The target is a polymerase nucleotidyl transferase domain-containing protein from Actinomycetes: MPKASATPETRAIRDLLAARHLEFEDLLRKYGATSPKLFGSVARGVAHAGSDIDILVEMDPSDGNLLMRASGLMEECRSLFGRDVDIFPLQLLRRPVADTALVDAVAL

The starting binder is a 116-residue nanobody: EVQLVESGGGLVQPGRSLTLSCAASGFGVTMWDFGWYRQAPGKQRELVAAISDWQRDFADSVKGRFTISRDNAKNSIYLQMNSLRPEDTALYYCAAPIGEPALYYWGQGTQVTVSS

Predicted structure:
Amino acid sequence: MPKASATPETRAIRDLLAARHLEFEDLLRKYGATSPKLFGSVARGVAHAGSDIDILVEMDPSDGNLLMRASGLMEECRSLFGRDVDIFPLQLLRRPVADTALVDAVAL
Amino acid sequence: EVQLVESGGGLVQPGRSLTLSCAASGFGVTMWDFGWYRQAPGKQRELVAAISDWQRDFADSVKGRFTISRDNAKNSIYLQMNSLRPEDTALYYCAAPIGEPALYYWGQGTQVTVSS
């Protein structure tokens, strides 16, 4: 098992996400979010102290304002995990930004 | 360089009005959805108003009292706050999910204090 593939902070964050998985799924349902994926430094395995947890989700735009729903989910996730969390609905991102984020994305 | 700069906060009496401004630079305000957030000491951050091309949405606590608009010529987003209450006291800031890589860009905030 290659230890050099992820930093200790990355492993701690992934363990936290796994430990709170059921609560996280409840929040996803509350805000109409599906298909959660990690991206950014945590997904790449290079997180450090102070790194945010960046999560892509899918949200159907017909179910309500994407920024309102993403922001509600983001604040409850920050409370749940005790860390900075940013939620990005794929439908809110410009295509080049979404394509870049998906390259490294890791399904949750 | 992307920047969001809030202004228009201040000390006001209950029942009065304020208009907050969010001036954007480095991108056009028609390109993204925007939100006005607030956070009072010891409280969780709250999105109070959001604007997109097609709709405006508000937190229940401010519906009917706050409105949100954009001015493309000034590249700015405005929050009109009417019938202000002491519980509206908070640091107000605007944000958008913009940038490369994807980031939420946040302003520094403007303080609104509603007090007798």

The site of interest on the target combines helix residues such as Leu67, Met68, Met74, Leu92 and Val97 with a strand running from Asp86 to Phe88. Loops contribute Phe39, Asn65 and Arg94, among others. Numbering is sequential along each chain, so nanobody positions do not follow an antibody scheme.

Every structure and effect on binding here is a computed, presumably reasonable guess, and nothing has been measured.

## Candidate 1: S52R

The change S52R replaces a small CDR2 serine with a long, positively charged arginine. The starting design has no reliable placement on the target, so Ser52 has no contacts to describe.

Modelled with the target, the variant is seemingly a weaker binder, and the start remains the running best. Its placement is also uncertain, leaving no contacts to explain the result.

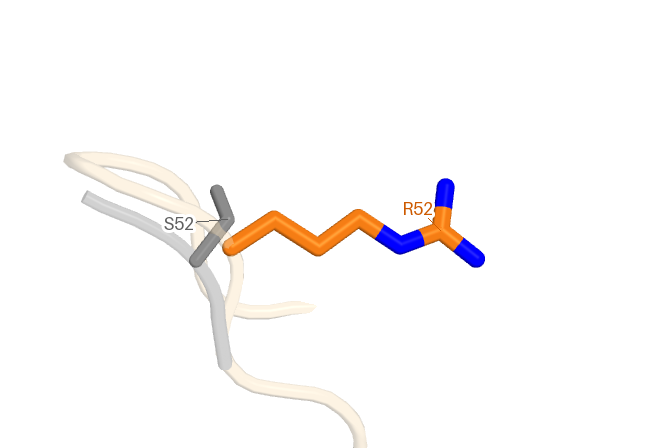
S52R, with the old binder laid onto the new pose, the old side chain gray and the new one orange; target residues, blue elsewhere, are too distant to be drawn. Here and below, any dashes link polar atoms that lie close in one sampled model; the text counts only contacts that most of the models share.

## Candidate 2: D57T/L103K

D57T removes a negative charge from CDR2, while L103K adds a positive one to CDR3. Neither old residue has contacts that can be trusted.

The D57T/L103K variant is predicted to be a far stronger binder and becomes the running best. The nanobody now has a defined pose, with Thr57 against the target's Asn65 and Met68, and Lys103 just grazing target Phe88. Threonine may be easier to bury beside methionine than a charged aspartate, but the changes come together, so neither can take the credit.

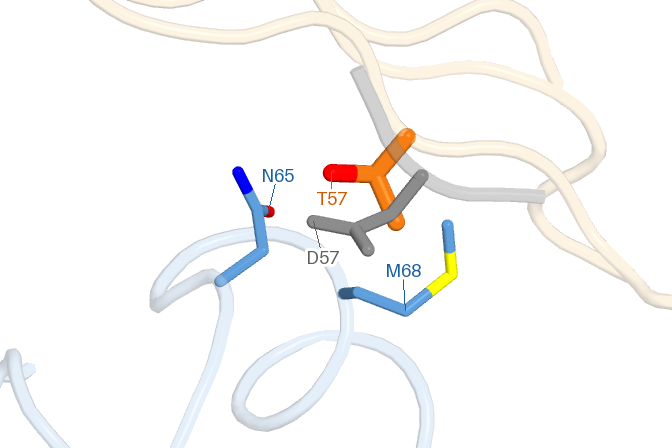
D57T, shown with target residues Asn65 and Met68.

## Candidate 3: Y104R

Y104R puts arginine in place of a CDR3 tyrosine that lies against the target's Met74, Asp86 and Phe88 and hydrogen-bonds to the backbone of its Ile87.

It seems from the prediction that this variant binds far less strongly than the running best. It no longer settles into a clear pose. Although target Asp86 offers an opposite charge, a flexible arginine is probably a poor substitute for a ring beside methionine and phenylalanine.

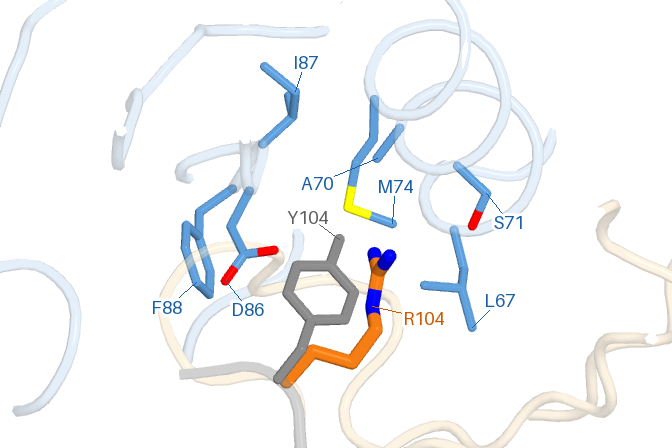
Y104R laid onto the earlier design's pose, with target residues including Met74, Asp86, Ile87 and Phe88.

## Candidate 4: W32M

In CDR1, W32M swaps a tryptophan that rests on the target's Arg94 for a slimmer methionine.

According to the prediction, the binder is about as good at holding the target as before, and Trp32 stays. Met32 only brushes Arg94, which suggests that the ring's contact there contributes little.

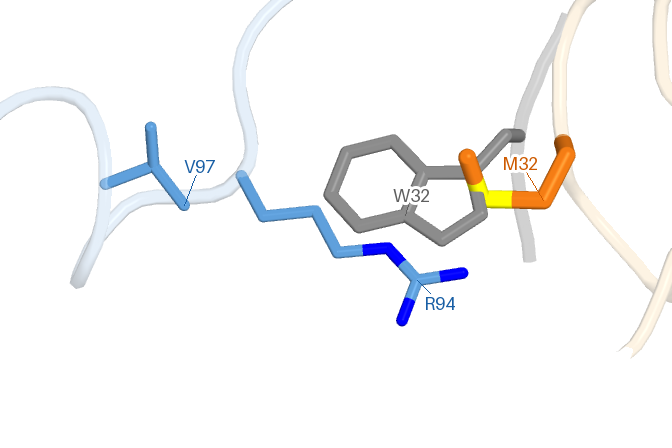
W32M, shown with target residues Arg94 and Val97.

## Candidate 5: A50Y

A50Y introduces a tyrosine in CDR2, where alanine makes light contact with the target's Asn65 and Leu67.

Relative to the running best, predicted binding deteriorates sharply. The variant has no dependable pose. Since a methyl group already reaches the target, a whole aromatic ring may crowd the interface.

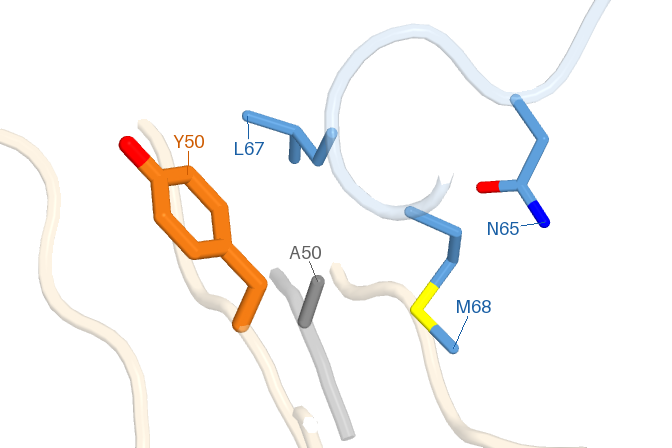
A50Y, shown with target residues Asn65, Leu67 and Met68.

## Candidate 6: A102I

A102I enlarges a CDR3 alanine that sits against the target's Phe39, Phe88 and Leu93.

In the modelled complex, the variant is seemingly a stronger binder, and A102I is carried forward. Ile102 keeps those partners and also reaches target Val97. Its branched side chain probably fills this hydrophobic patch better, enough to offset lost contacts between binder Leu47 and target Ser71, and between binder Pro97 and target Leu92.

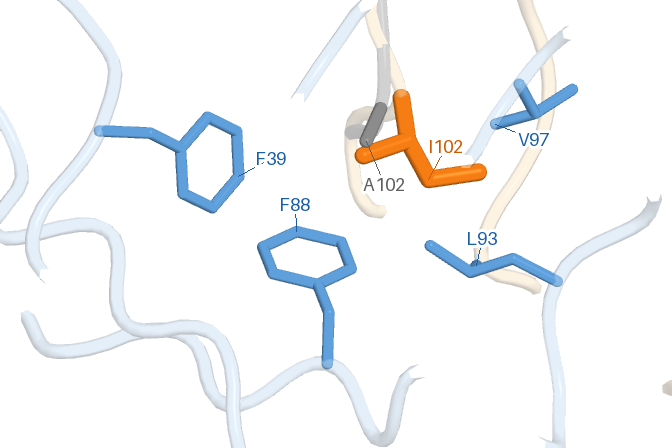
A102I, shown with target residues Phe39, Phe88, Leu93 and Val97.

## Candidate 7: W32E/E100T

W32E/E100T alters both CDR1 and CDR3. The binder's Trp32 now only skims the target's Arg94 and Val97, while binder Glu100 lies against that valine and hydrogen-bonds to target Thr100.

This variant is expected to be a weaker binder than the running best. Glu32 forms a salt bridge with Arg94, and the new threonine touches target Thr100 but lacks the hydrogen bond and the Val97 contact. Those losses may outweigh the salt bridge, though neither change is tested alone.

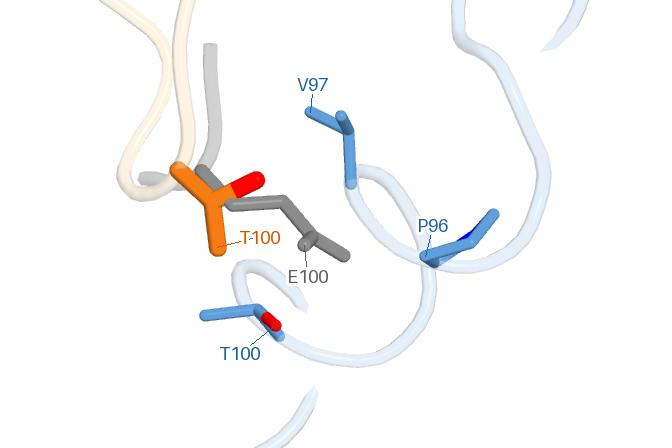
E100T, shown with target residues Pro96, Val97 and Thr100.

## Candidate 8: I102F

I102F places an aromatic ring where isoleucine nestles among the target's Phe39, Phe88, Leu93 and Val97.

The modelled variant seems to bind far less strongly than the running best. Phe102 keeps these neighbours and adds target Leu56 and Ala101, but binder Glu100 loses its hydrogen bond to target Thr100. The ring may be too bulky for CDR3 to sit as before, so touching more residues need not mean fitting better.

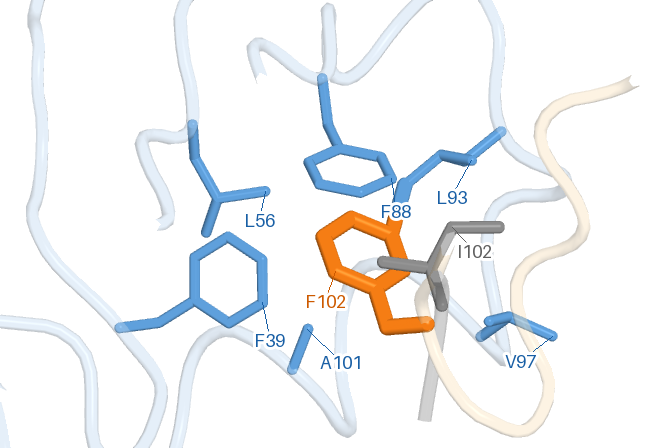
I102F, shown with target residues Phe39, Leu56, Phe88, Leu93, Val97 and Ala101.

## Candidate 9: Q55H/Y104W

Q55H replaces a CDR2 glutamine that just reaches target Asn65. Y104W enlarges the ring that contacts the target's Met74, Asp86, Phe88 and Ile87 backbone.

According to the prediction, the pair makes the binder little better or worse at holding the target, and neither change is kept. His55 finds no lasting contact. Trp104 preserves the tyrosine's interactions, hydrogen bond included, and adds target Leu67, while binder Gln44 stops packing against target Glu75. Position 104 appears to tolerate another aromatic side chain.

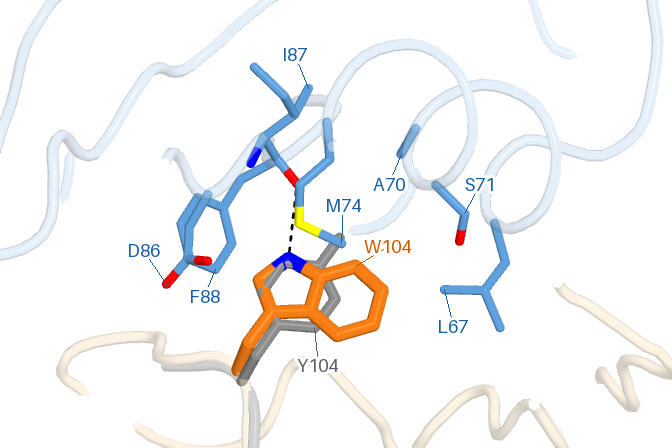
Y104W, shown with target residues including Leu67, Met74, Asp86, Ile87 and Phe88.

## Candidate 10: K103Y

K103Y substitutes tyrosine for the CDR3 lysine that grazes the target's Phe88.

Compared with the running best, computed binding deteriorates greatly. Tyr103 also only grazes Phe88, so its own contacts do not explain the drop. Elsewhere, the binder's Leu47, Pro97 and Ile102 gain contacts while its Glu100 loses the hydrogen bond to target Thr100, perhaps reflecting a shifted loop.

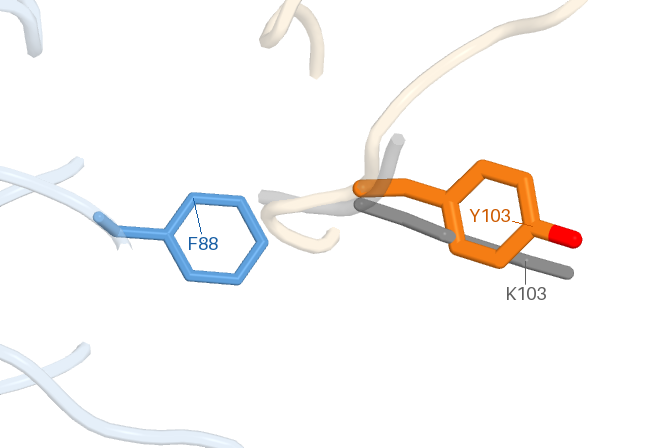
K103Y, shown with target residue Phe88.

## Candidate 11: G35R

G35R adds a long, charged side chain at a CDR1 glycine that lightly touches the target's Leu67.

Modelled with the target, this variant is seemingly a far weaker binder than the running best. No convincing pose emerges. There is probably little room here, and leucine offers nothing to compensate a buried charge.

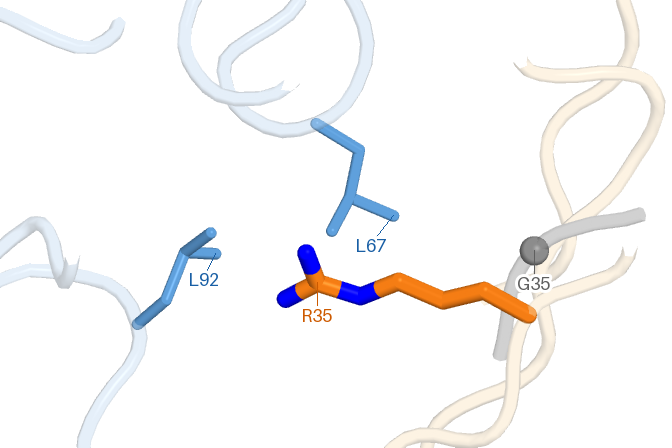
G35R, shown with target residues Leu67 and Leu92.

## Candidate 12: A50V/I102F

A50V/I102F enlarges two hydrophobic residues. In the running best, Ala50 rests on target Leu67, and Ile102 on target Phe39, Phe88, Leu93 and Val97.

The variant is predicted to be a far weaker binder than the running best, and it cannot be placed reliably. I102F causes a large predicted loss by itself, so the effect of valine at position 50 remains unknown.

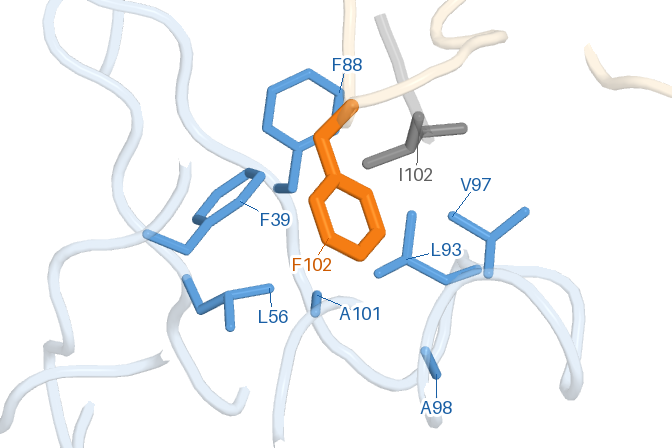
I102F, shown with target residues including Phe39, Phe88, Leu93 and Val97.

## Candidate 13: Y104L

Y104L puts leucine where tyrosine meets the target's Met74, Asp86 and Phe88 and hydrogen-bonds to its Ile87 backbone.

In the prediction, this variant seems to bind far less strongly than the running best. Its pose becomes uncertain. With tryptophan tolerated and both leucine and arginine disfavored, the position probably needs a broad, flat ring, and hydrophobicity alone is not enough.

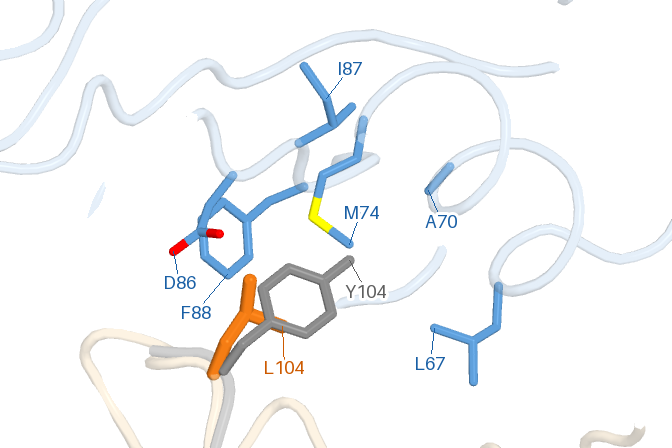
Y104L laid onto the earlier design's pose, with target residues including Met74, Asp86, Ile87 and Phe88.

## Candidate 14: M31D

M31D brings a negative charge into CDR1, at a methionine whose backbone hydrogen-bonds to the target's Arg94.

According to the prediction, the binder holds the target about as well as before, and Met31 stays. Asp31 retains the backbone bond and adds a salt bridge to Arg94. The attraction may only just repay the cost of drawing both charges away from water.

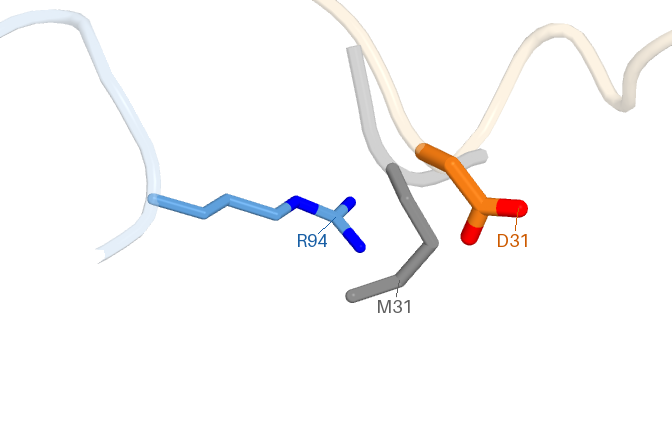
M31D, shown with target residue Arg94.

## Candidate 15: S52R

S52R returns, this time in a binder carrying D57T/A102I/L103K. Here Ser52 has no consistent contact with the target.

Relative to the running best, predicted binding improves, and the change is kept. Arg52 lies along target Leu92 and hydrogen-bonds to its backbone, probably spanning a gap too wide for serine. The same change is unfavorable in the starting design, which suggests that it helps only once the binder is positioned.

Other contacts shift too. Binder Tyr37 gains target Met74 but loses a hydrogen bond to target Ser71, which binder Leu47 touches again. Binder Asp33 and Ile102 lose their packing against target Leu92 and Leu93, respectively.

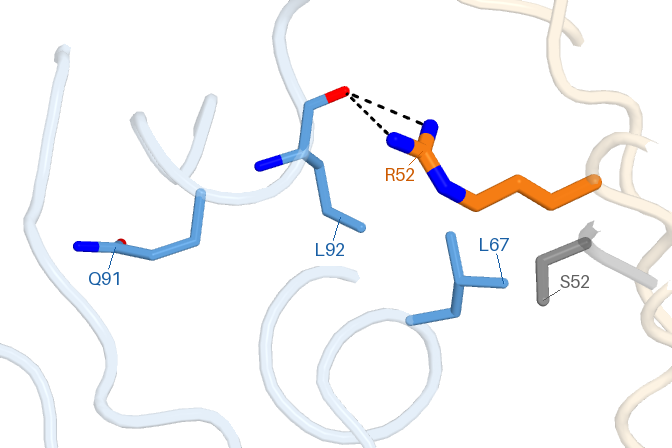
S52R, shown with target residues Leu67, Gln91 and Leu92.

## Candidate 16: D53G/Y104R

D53G removes a CDR2 aspartate that forms a salt bridge with target Arg94. Y104R replaces the tyrosine lying against target Met74, Asp86 and Phe88.

The modelled variant is seemingly a far weaker binder than the running best, with no well-defined pose. Y104R alone gives a large predicted loss in an earlier design and could account for this one, leaving the value of the salt bridge unresolved.

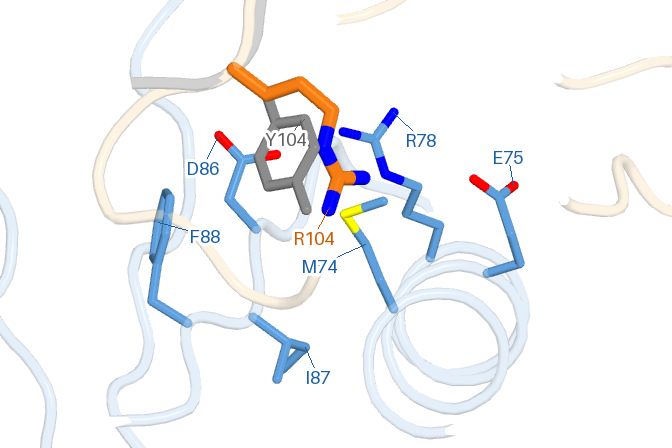
Y104R laid onto the earlier design's pose, with target residues including Met74, Arg78, Asp86 and Phe88.

## Candidate 17: A50Y

A50Y returns, now alongside Arg52. In this design, Ala50 makes only slight contact with the target's Leu67.

The variant is predicted to be a weaker binder than the running best. This time it keeps a pose, with Tyr50 against Leu67. Binder Thr57 also reaches Leu67 but loses its hydrogen bond to target Asn65, and binder Pro97 leaves target Phe88. Target Arg94 gains a salt bridge with binder Asp33 but comes close to the like charge of binder Arg52. The ring seems to fit only by disturbing its neighbours.

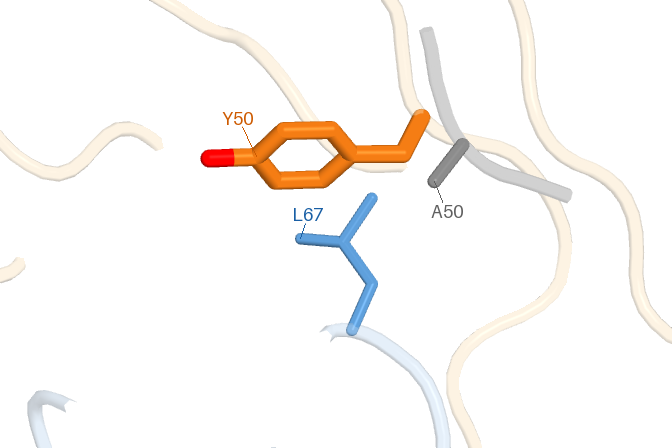
A50Y, shown with target residue Leu67.

## What the target wants

The best design overall carries S52R/D57T/A102I/L103K: EVQLVESGGGLVQPGRSLTLSCAASGFGVTMWDFGWYRQAPGKQRELVAAIRDWQRTFADSVKGRFTISRDNAKNSIYLQMNSLRPEDTALYYCAAPIGEPIKYYWGQGTQVTVSS

It is predicted to bind far more strongly than the start, with a confidently modelled interface.

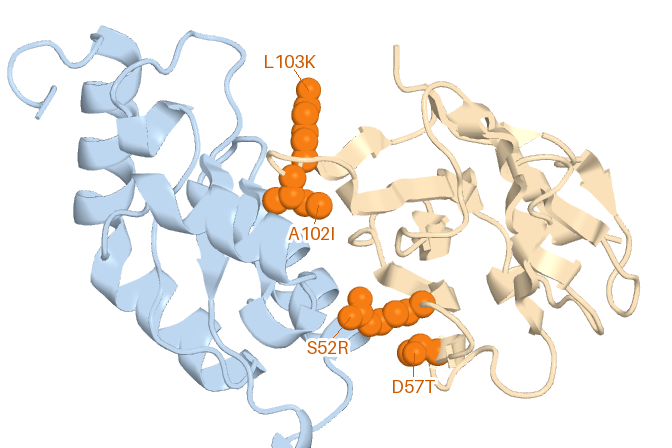
The whole final complex, with the target pale blue, the binder pale orange and the side chains changed by S52R/D57T/A102I/L103K as orange spheres.

The predictions favor a CDR3 shaped to the hydrophobic surface around the target's Phe88. That means an aromatic residue at binder position 104, tyrosine or apparently tryptophan, and a medium-sized branched one at 102, where isoleucine beats both alanine and phenylalanine. They also favor Thr57 and Lys103, introduced as a pair, and in that setting an arginine at 52 that reaches the backbone of target Leu92.

Around this core, the binder's framework residues Tyr37, Leu47 and Trp106 cover the target's helical surface from Leu67 to Met74. Binder Gln44 and Arg45 meet target Glu75, and binder Asp53 pairs with target Arg94, though none of these is tested alone. Extra salt bridges from CDR1 to Arg94 show no predicted gain.

The predictions argue against bulky residues at binder positions 35 and 50, both near target Leu67, and against phenylalanine at 102, tyrosine at 103 and loss of the ring at 104.